# A nanobody against a Duganella response regulator receiver domain

The starting design is a nanobody (VHH) that sets its CDR2 and CDR3 against a largely helical face of a response regulator receiver domain-containing protein from Duganella.

Target sequence: MASQLASRKILIVDDNVDSVDLIADLLSMYGHVTAKAYGGAGGIETAIDFQPDVMLVDLGMPEVTGYAVVKKLRQYPQMDDVVMVAYTAWDDATTRKQTSIAGFDEHLAKPADIERLLEVISLTRPKSPVI

Starting nanobody: EVQLQASGGGLVQAGGSLRLSCAASGSNSYILGMAWYRQSPGKERELVAKSILGLIKYADSVKGRFTISNDAAKNTVDLQMNSLKPEDTAVYYCNAVAVENRTNFEGVEYVWGQGTQVTVSS

Backbone model:
């Protein structure tokens, strides 16, 4: 099976409308199914309804931050397999630690070119062995 | 600031053809892509055709009849509309996505042009 060509369900959560729309446009044109949310509260609601494979979540949204989105969604068992990607302008060691603690699986620095976006959305969560 | 000028609309009989053109001007931004949307009275605006970074997508209702093409020298996008049907009657809008940096898509902005009327008579 050609995994790099597999269609995935991608949710983009960011309060910057034009950035969300461009990422969604590009990923859709590469054959992925996309959903958009322009804020954290909408991101939580859409994630539950859409059931994405991968979420790209901005950290610095007003009112409901990307940290709050991930912390909330990780309370839902049906979100256990979702790859949560922090997509942020902040790429320092402190921020990378904070995103890991909050429940993000990956950290992607803004702005990313299309090659980096396609690479990140192909990720899957490692399965724990049954012990 | 990017500005879009749409042209080429008009009245045509069913089965006929029209060519719409959208020209982008102004701003230091780079145009990553351009698109055509349409809106009929009482309906939501819908995608007709989109071209971004050389990738092209058409609405199912227009596949095989409409062709989008870019002219980088003129900074324009055209929509060739063949085999027109009365249901293609709508106001057609062009849309562009511009960036300040093509390498990393910095400074993303979507811009809309004014509409141009297309009317297809039976």
């Amino acid at each position: 099976m050609a995994s790099q060509l597999a269609s995935r369900k991608i949710l983009i959560v960011d309060d910057n409308v034009d950035s969300v729309d461009l990422i969604a446009d590009l990923l859709s044109m590469y054959g992925h199914v996309t959903a958009k949310a322009y804020g954290g509260a909408g991101g939580i609601e859409t994630a539950i309804d859409f059931q994405p494979d991968v979420m790209l979540v901005d950290l610095g949204m007003p009112e409901v931050t990307g940290y709050a989105v991930v912390k909330k969604l990780r309370q839902y068992p049906q979100m256990d397999d979702v790859v949560m990607v922090a997509y942020t302008a902040w790429d320092d060691a402190t921020t990378r630690k904070q995103t890991s603690i909050a429940g993000f699986d990956e950290h992607l620095a803004k702005p990313a070119d299309i090659e980096r976006l396609l690479e990140v959305i192909s990720l899957t969560r490692p399965k724990s062995p049954v012990i | 600031e990017v500005q879009l000028q749409a042209s080429g609309g008009g009245l045509v009989q069913a089965g006929g053809s029209l060519r719409l053109s959208c020209a982008a001007s102004g701003s230091n931004s780079y145009i990553l892509g351009m698109a055509w949307y349409r809106q009929s009275p009482g309906k939501e605006r819908e995608l007709v055709a989109k071209s971004i970074l050389g990738l092209i997508k058409y609405a199912d209702s227009v596949k095989g009849r409409f062709t989008i093409s870019n002219d980088a020298a003129k900074n324009t996008v055209d929509l060739q509309m063949n085999s027109l049907k009365p249901e293609d009657t709508a106001v057609y809008y062009c849309n562009a996505v511009a960036v300040e940096n093509r390498t990393n898509f910095e400074g993303v902005e979507y811009v809309w042009g004014q509409g141009t009327q297309v009317t297809v008579s039976s």

All structures and outcomes here are computed predictions, with no experimental measurement behind them. Residues are numbered sequentially along each chain, not by an antibody scheme.

In CDR2, K50 forms a salt bridge with target D25, I52 and L55 lie against target M29, and K57 hydrogen-bonds to target S28. L32 of CDR1 joins V97, F105, V108 and Y110 of CDR3 around target L22. Binder N104 and F105 also reach the target's P111–I114 stretch.

## 1. K50D/L55I/E109V

K50D/L55I/E109V is far inferior to the starting design by the score. The variant has no reliable pose, so its contacts are unknown. Aspartate replaces the lysine paired with target D25, plausibly turning attraction into repulsion. That effect cannot be separated from reshaping L55, beside target M29 and Y30, or replacing E109, which grazes target D18.

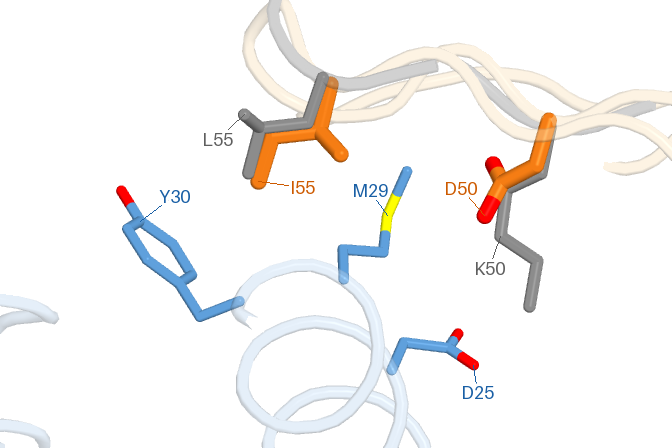
L55I and K50D laid onto the earlier pose, with old side chains gray, new ones orange and target D25, M29 and Y30 blue. Throughout, dashed lines are the polar contacts of just the one model drawn; the text goes by what most predictions agree on, which may be fewer bonds.

## 2. I52W/N104W

With I52W/N104W, the modelled interaction gets weaker than in the starting design. I52 rests on target D25 and M29, and N104 on target P111, but the variant cannot be placed with confidence. One or both tryptophans may be too bulky.

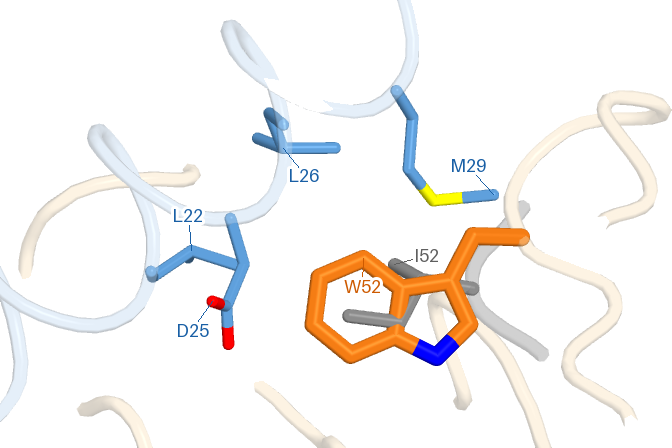
I52W beside target L22, D25, L26 and M29.

## 3. L55V

L55V is disfavored by the calculation. Leucine covers target M29 and Y30, whereas valine leaves the pose uncertain. The shorter side chain, branched closer to the backbone, probably falls short of this hydrophobic patch.

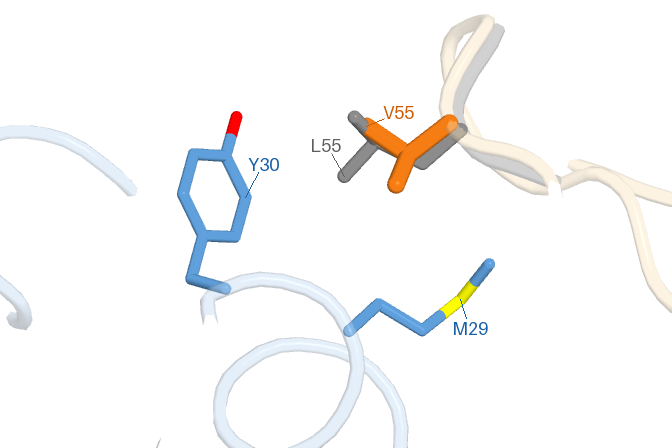
L55V with target M29 and Y30.

## 4. K50S

The K50S variant is expected to be a much weaker binder than the starting design. No dependable pose emerges. Serine has neither the charge to pair with target D25 nor the length to lie along target M29, which suggests that losing lysine is costly even without introducing repulsion.

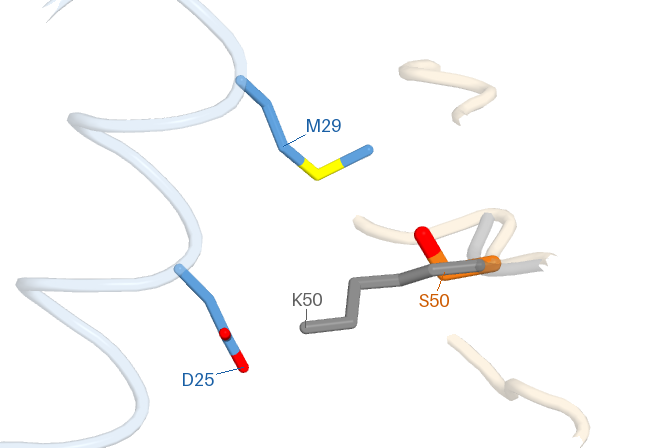
K50S laid onto the earlier pose, near target D25 and M29.

## 5. K57R/A98S

K57R/A98S is about level with the starting design by the score and is not kept. Arginine retains the hydrogen bond to target S28, adds one to its backbone and leans on target M29. Meanwhile binder I52 loses its contact with M29, perhaps offsetting the gain. Binder position 98 makes no lasting contact in either form.

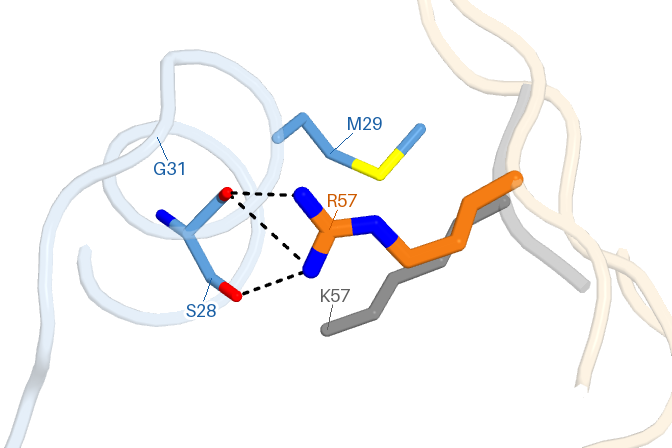
K57R with target S28, M29 and G31.

## 6. F105L

F105L is favored by the calculation and becomes the best design so far. Leucine keeps phenylalanine's contacts with target L22 and L26, gives up those with D113 and I114, and gains a main-chain hydrogen bond with target A112. Binder E106 also settles against target P111. The smaller side chain may let CDR3 approach the target loop closely enough for the backbones to pair.

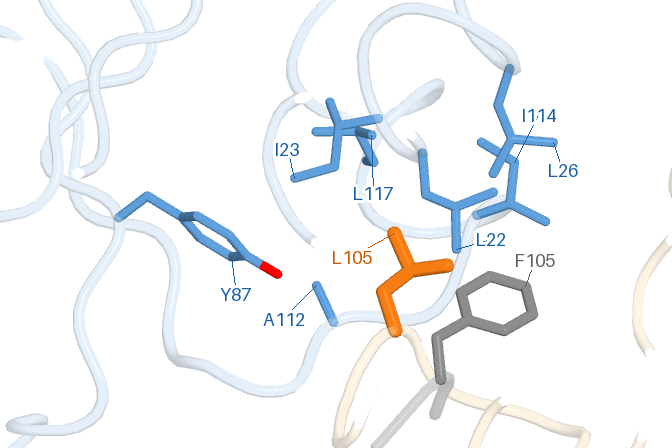
F105L among target L22, I23, L26, A112 and I114.

## 7. I52V/L53F

Adding I52V/L53F to the F105L design makes the modelled interaction much weaker. Valine shortens a side chain that meets target D25 and M29, while phenylalanine enlarges one that only brushes target L26. Lost packing or crowding could be responsible, but there is no trustworthy pose to distinguish them.

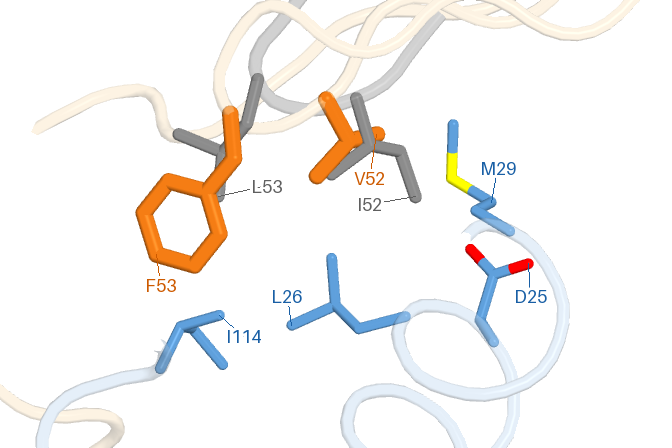
I52V and L53F with target D25, L26, M29 and I114.

## 8. T103R/Y110Q

By the score, T103R/Y110Q is inferior to the best design so far. Y110 lies across target D18, D21 and L22 and hydrogen-bonds to D25. Glutamine still engages D18 and D21 but loses L22 and D25. Binder K50 and I52 also lose packing against target M29 and D25, respectively. Position 103 stays at the fringe, so the missing tyrosine is the likelier cause, though it is not tested alone.

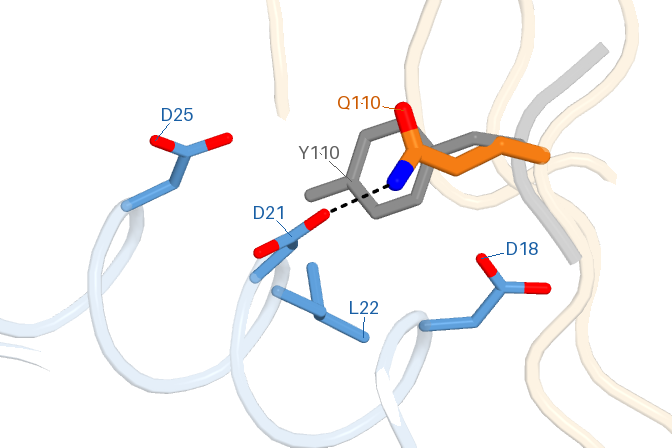
Y110Q against target D18, D21, L22 and D25.

## 9. L105Y

L105Y is expected to give a weaker binder than the leucine design. Tyrosine contacts target L22, L26, D113 and I114, just as phenylalanine does. The backbone bond to target A112 disappears, as does binder E106's contact with target P111. This supports the idea that an aromatic ring here holds the loops apart.

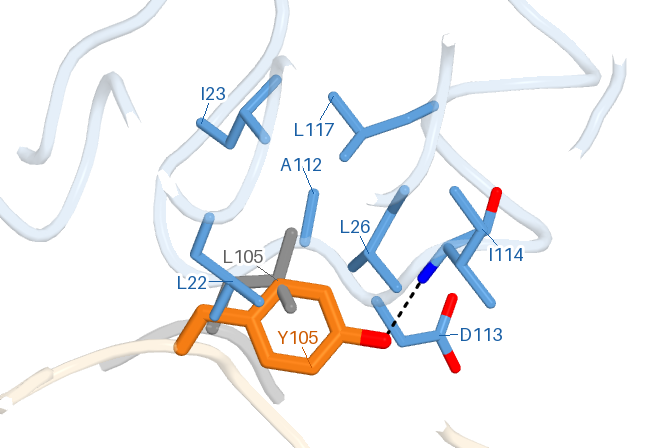
L105Y among target L22, L26, A112, D113 and I114.

## 10. K57R/E100L

K57R/E100L is superior by the score, and both edits are carried forward with F105L. K57 only skims target S28 and M29 in the F105L design, whereas arginine hydrogen-bonds to the first and rests on the second. Binder L32 gains contact with target I114 and L105 with target A112, while I52 leaves target M29. Position 100 has no persistent contact. Since K57R brings no net gain in variant 5, the contacts do not settle which edit helps.

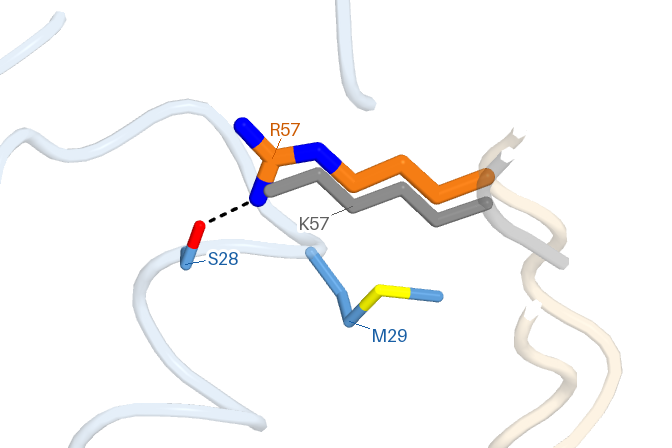
K57R beside target S28 and M29.

## 11. N104V/V108R/Y110W

N104V/V108R/Y110W is strongly disfavored against the best design so far. The edits alter CDR3 where N104 meets target P111, V108 covers target D18, S19 and L22, and Y110 bonds to target D25. The resulting pose is unreliable. Arginine may be too large for valine's place despite the acidic neighbors, and tryptophan lacks tyrosine's hydroxyl, but no single edit can be blamed.

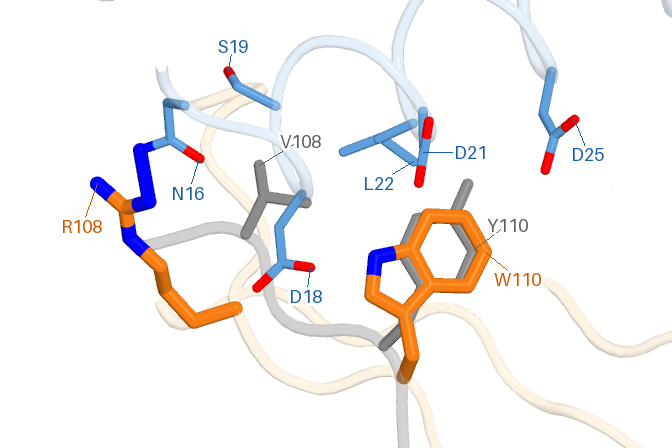
Y110W and V108R with target D18, S19, D21, L22 and D25.

## 12. K50H/R57T

With K50H/R57T, a much weaker binder is expected. The calculation finds no convincing placement. Histidine, shorter than lysine and mostly neutral, is unlikely to preserve the salt bridge to target D25. Threonine probably cannot reach target S28 and M29 as arginine does.

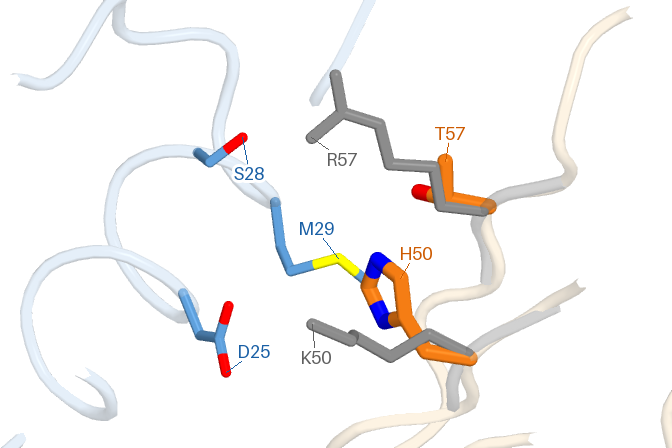
K50H and R57T laid onto the earlier pose, with target D25, S28 and M29.

## 13. V97K/R102K/Y110L

V97K/R102K/Y110L proves far inferior by the score. With the pose uncertain, only the old contacts offer clues. V97K puts a charge where valine touches the hydrophobic target L22, and Y110L removes the ring and the hydroxyl that reaches target D25. R102K, a conservative edit at the margin near target I114, seems less likely to matter.

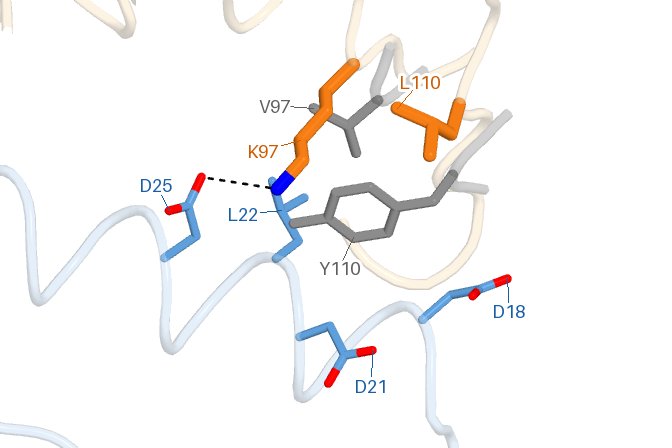
Y110L and V97K near target D18, D21, L22 and D25.

## 14. K50Y/L105I/V108L

Under K50Y/L105I/V108L, the modelled interaction weakens sharply. No clear pose remains. Losing the charge that pairs with target D25 could suffice, given variant 4. The other edits may add strain, since L105 by now fits against target L22, I23, A112 and I114, and V108 against target D18, S19 and L22.

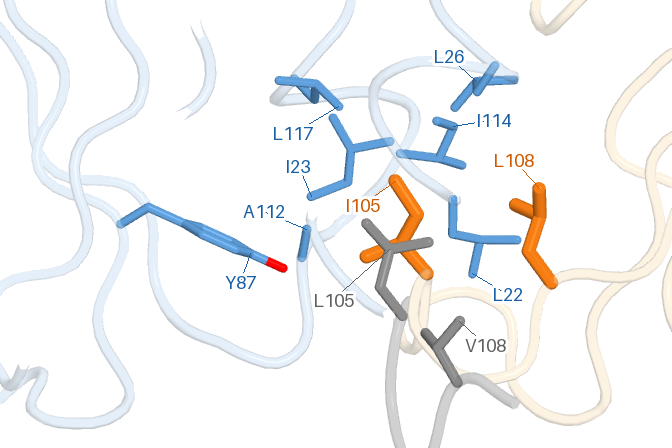
L105I and V108L with target L22, I23, L26, A112 and I114.

## 15. I52L/E109K

I52L/E109K is expected to be a stronger binder, and both edits join the best design so far. Where isoleucine meets only target D25, leucine spans L22, D25, L26 and M29, although binder L32 loses target I114. Branching farther from the backbone appears to suit this helix surface. Position 109 still only grazes target D18, but its new positive charge could also help near an acidic patch.

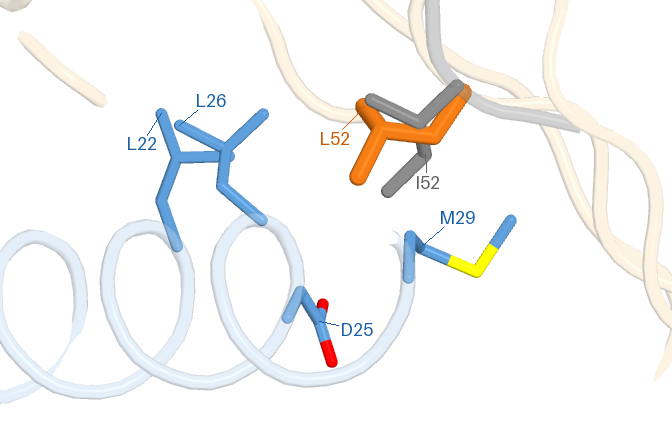
I52L against target L22, D25, L26 and M29.

## 16. A98S/T103N/N104T

A98S/T103N/N104T is favored over the best design so far, and all three edits are kept. S98 has no stable contact, and N103 retains the backbone hydrogen bond that T103 by now makes with target I114. T104 gives up target P111 for glancing contact with A112, D113 and I114, while binder L105 loses its packing against A112. These contacts do not explain the gain.

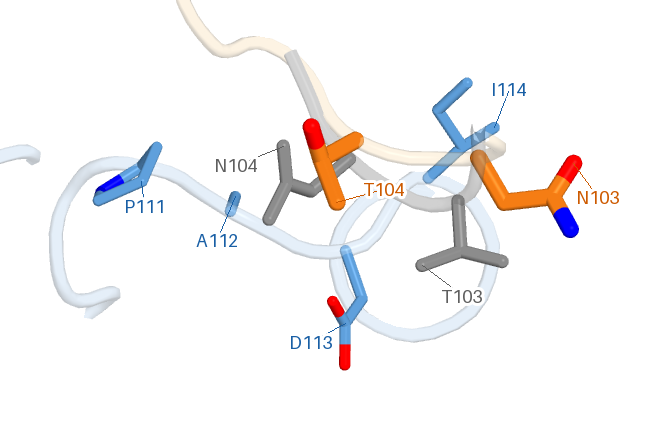
N104T and T103N along target P111, A112, D113 and I114.

## 17. L105F/V108R

L105F/V108R is heavily disfavored by the calculation. The variant cannot be positioned reliably. It restores the ring whose replacement helps in variant 6, and puts a long, charged side chain where valine sits on target D18, S19 and L22. Both edits may contribute, as V108R is never tried alone.

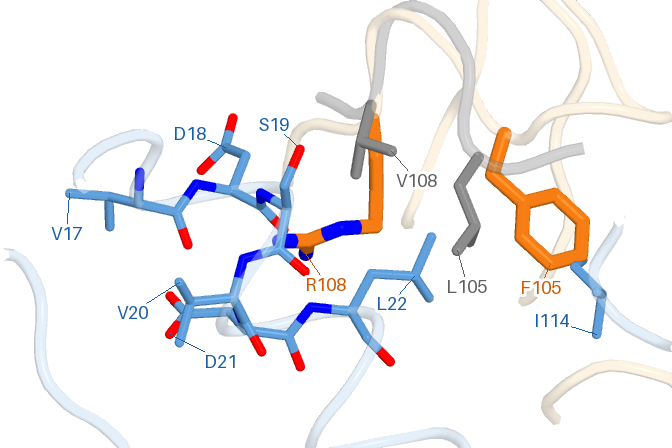
L105F and V108R laid onto the earlier pose, with target D18, S19, L22 and I114.

## 18. N28G/I56L

N28G/I56L leaves the modelled interaction essentially unchanged and is not adopted. Binder position 28, in CDR1, has no sustained contact, and either residue at 56 just brushes target M29. Both positions seem peripheral enough to tolerate these edits.

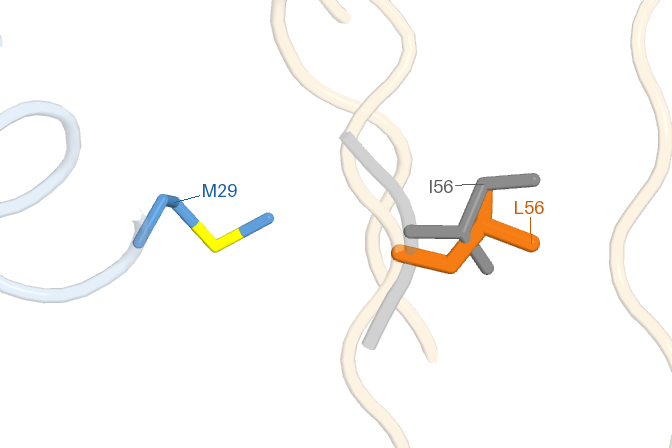
I56L near target M29.

## The final design

The best design overall is variant 16, which carries I52L/K57R/A98S/E100L/T103N/N104T/F105L/E109K. It is far superior to the start by the score, and its interface is predicted with confidence.

Final nanobody: EVQLQASGGGLVQAGGSLRLSCAASGSNSYILGMAWYRQSPGKERELVAKSLLGLIRYADSVKGRFTISNDAAKNTVDLQMNSLKPEDTAVYYCNAVSVLNRNTLEGVKYVWGQGTQVTVSS

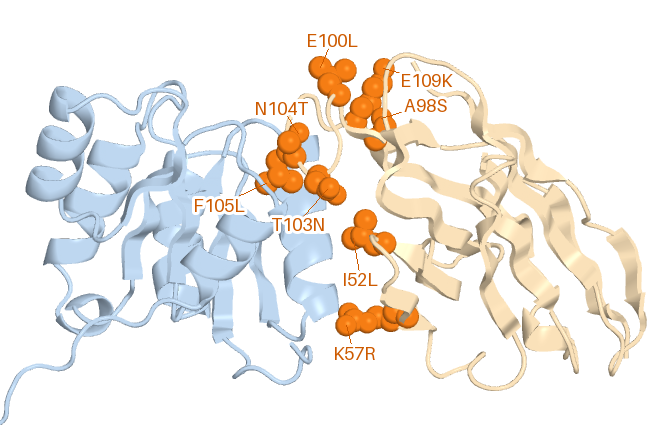
The whole final complex, with the target pale blue, the binder pale orange and side chains that differ from the start as orange spheres.

## What this target wants from a binder

The predictions favor medium-sized aliphatic side chains over target L22, L26 and M29, together with a positive charge at target D25. In CDR2, that means lysine at 50 and leucines at 52 and 55, with L53 reaching target L26 and I114. Arginine at 57 suits target S28 and M29, though its separate benefit is unproven.

In CDR3, they favor leucine at 105, with backbone hydrogen bonds from 105 to target A112 and from 103 to target I114. Valines at 97 and 108 flank target L22, and tyrosine at 110 combines packing with a hydrogen bond to target D25. Support for keeping these last three comes only from combined edits.

Single edits argue against serine at 50, valine at 55 and aromatic rings at 105. Less directly, the predictions also disfavor the other replacements tried for K50, tryptophan or valine at 52, long charged side chains at 97 or 108, and giving up Y110.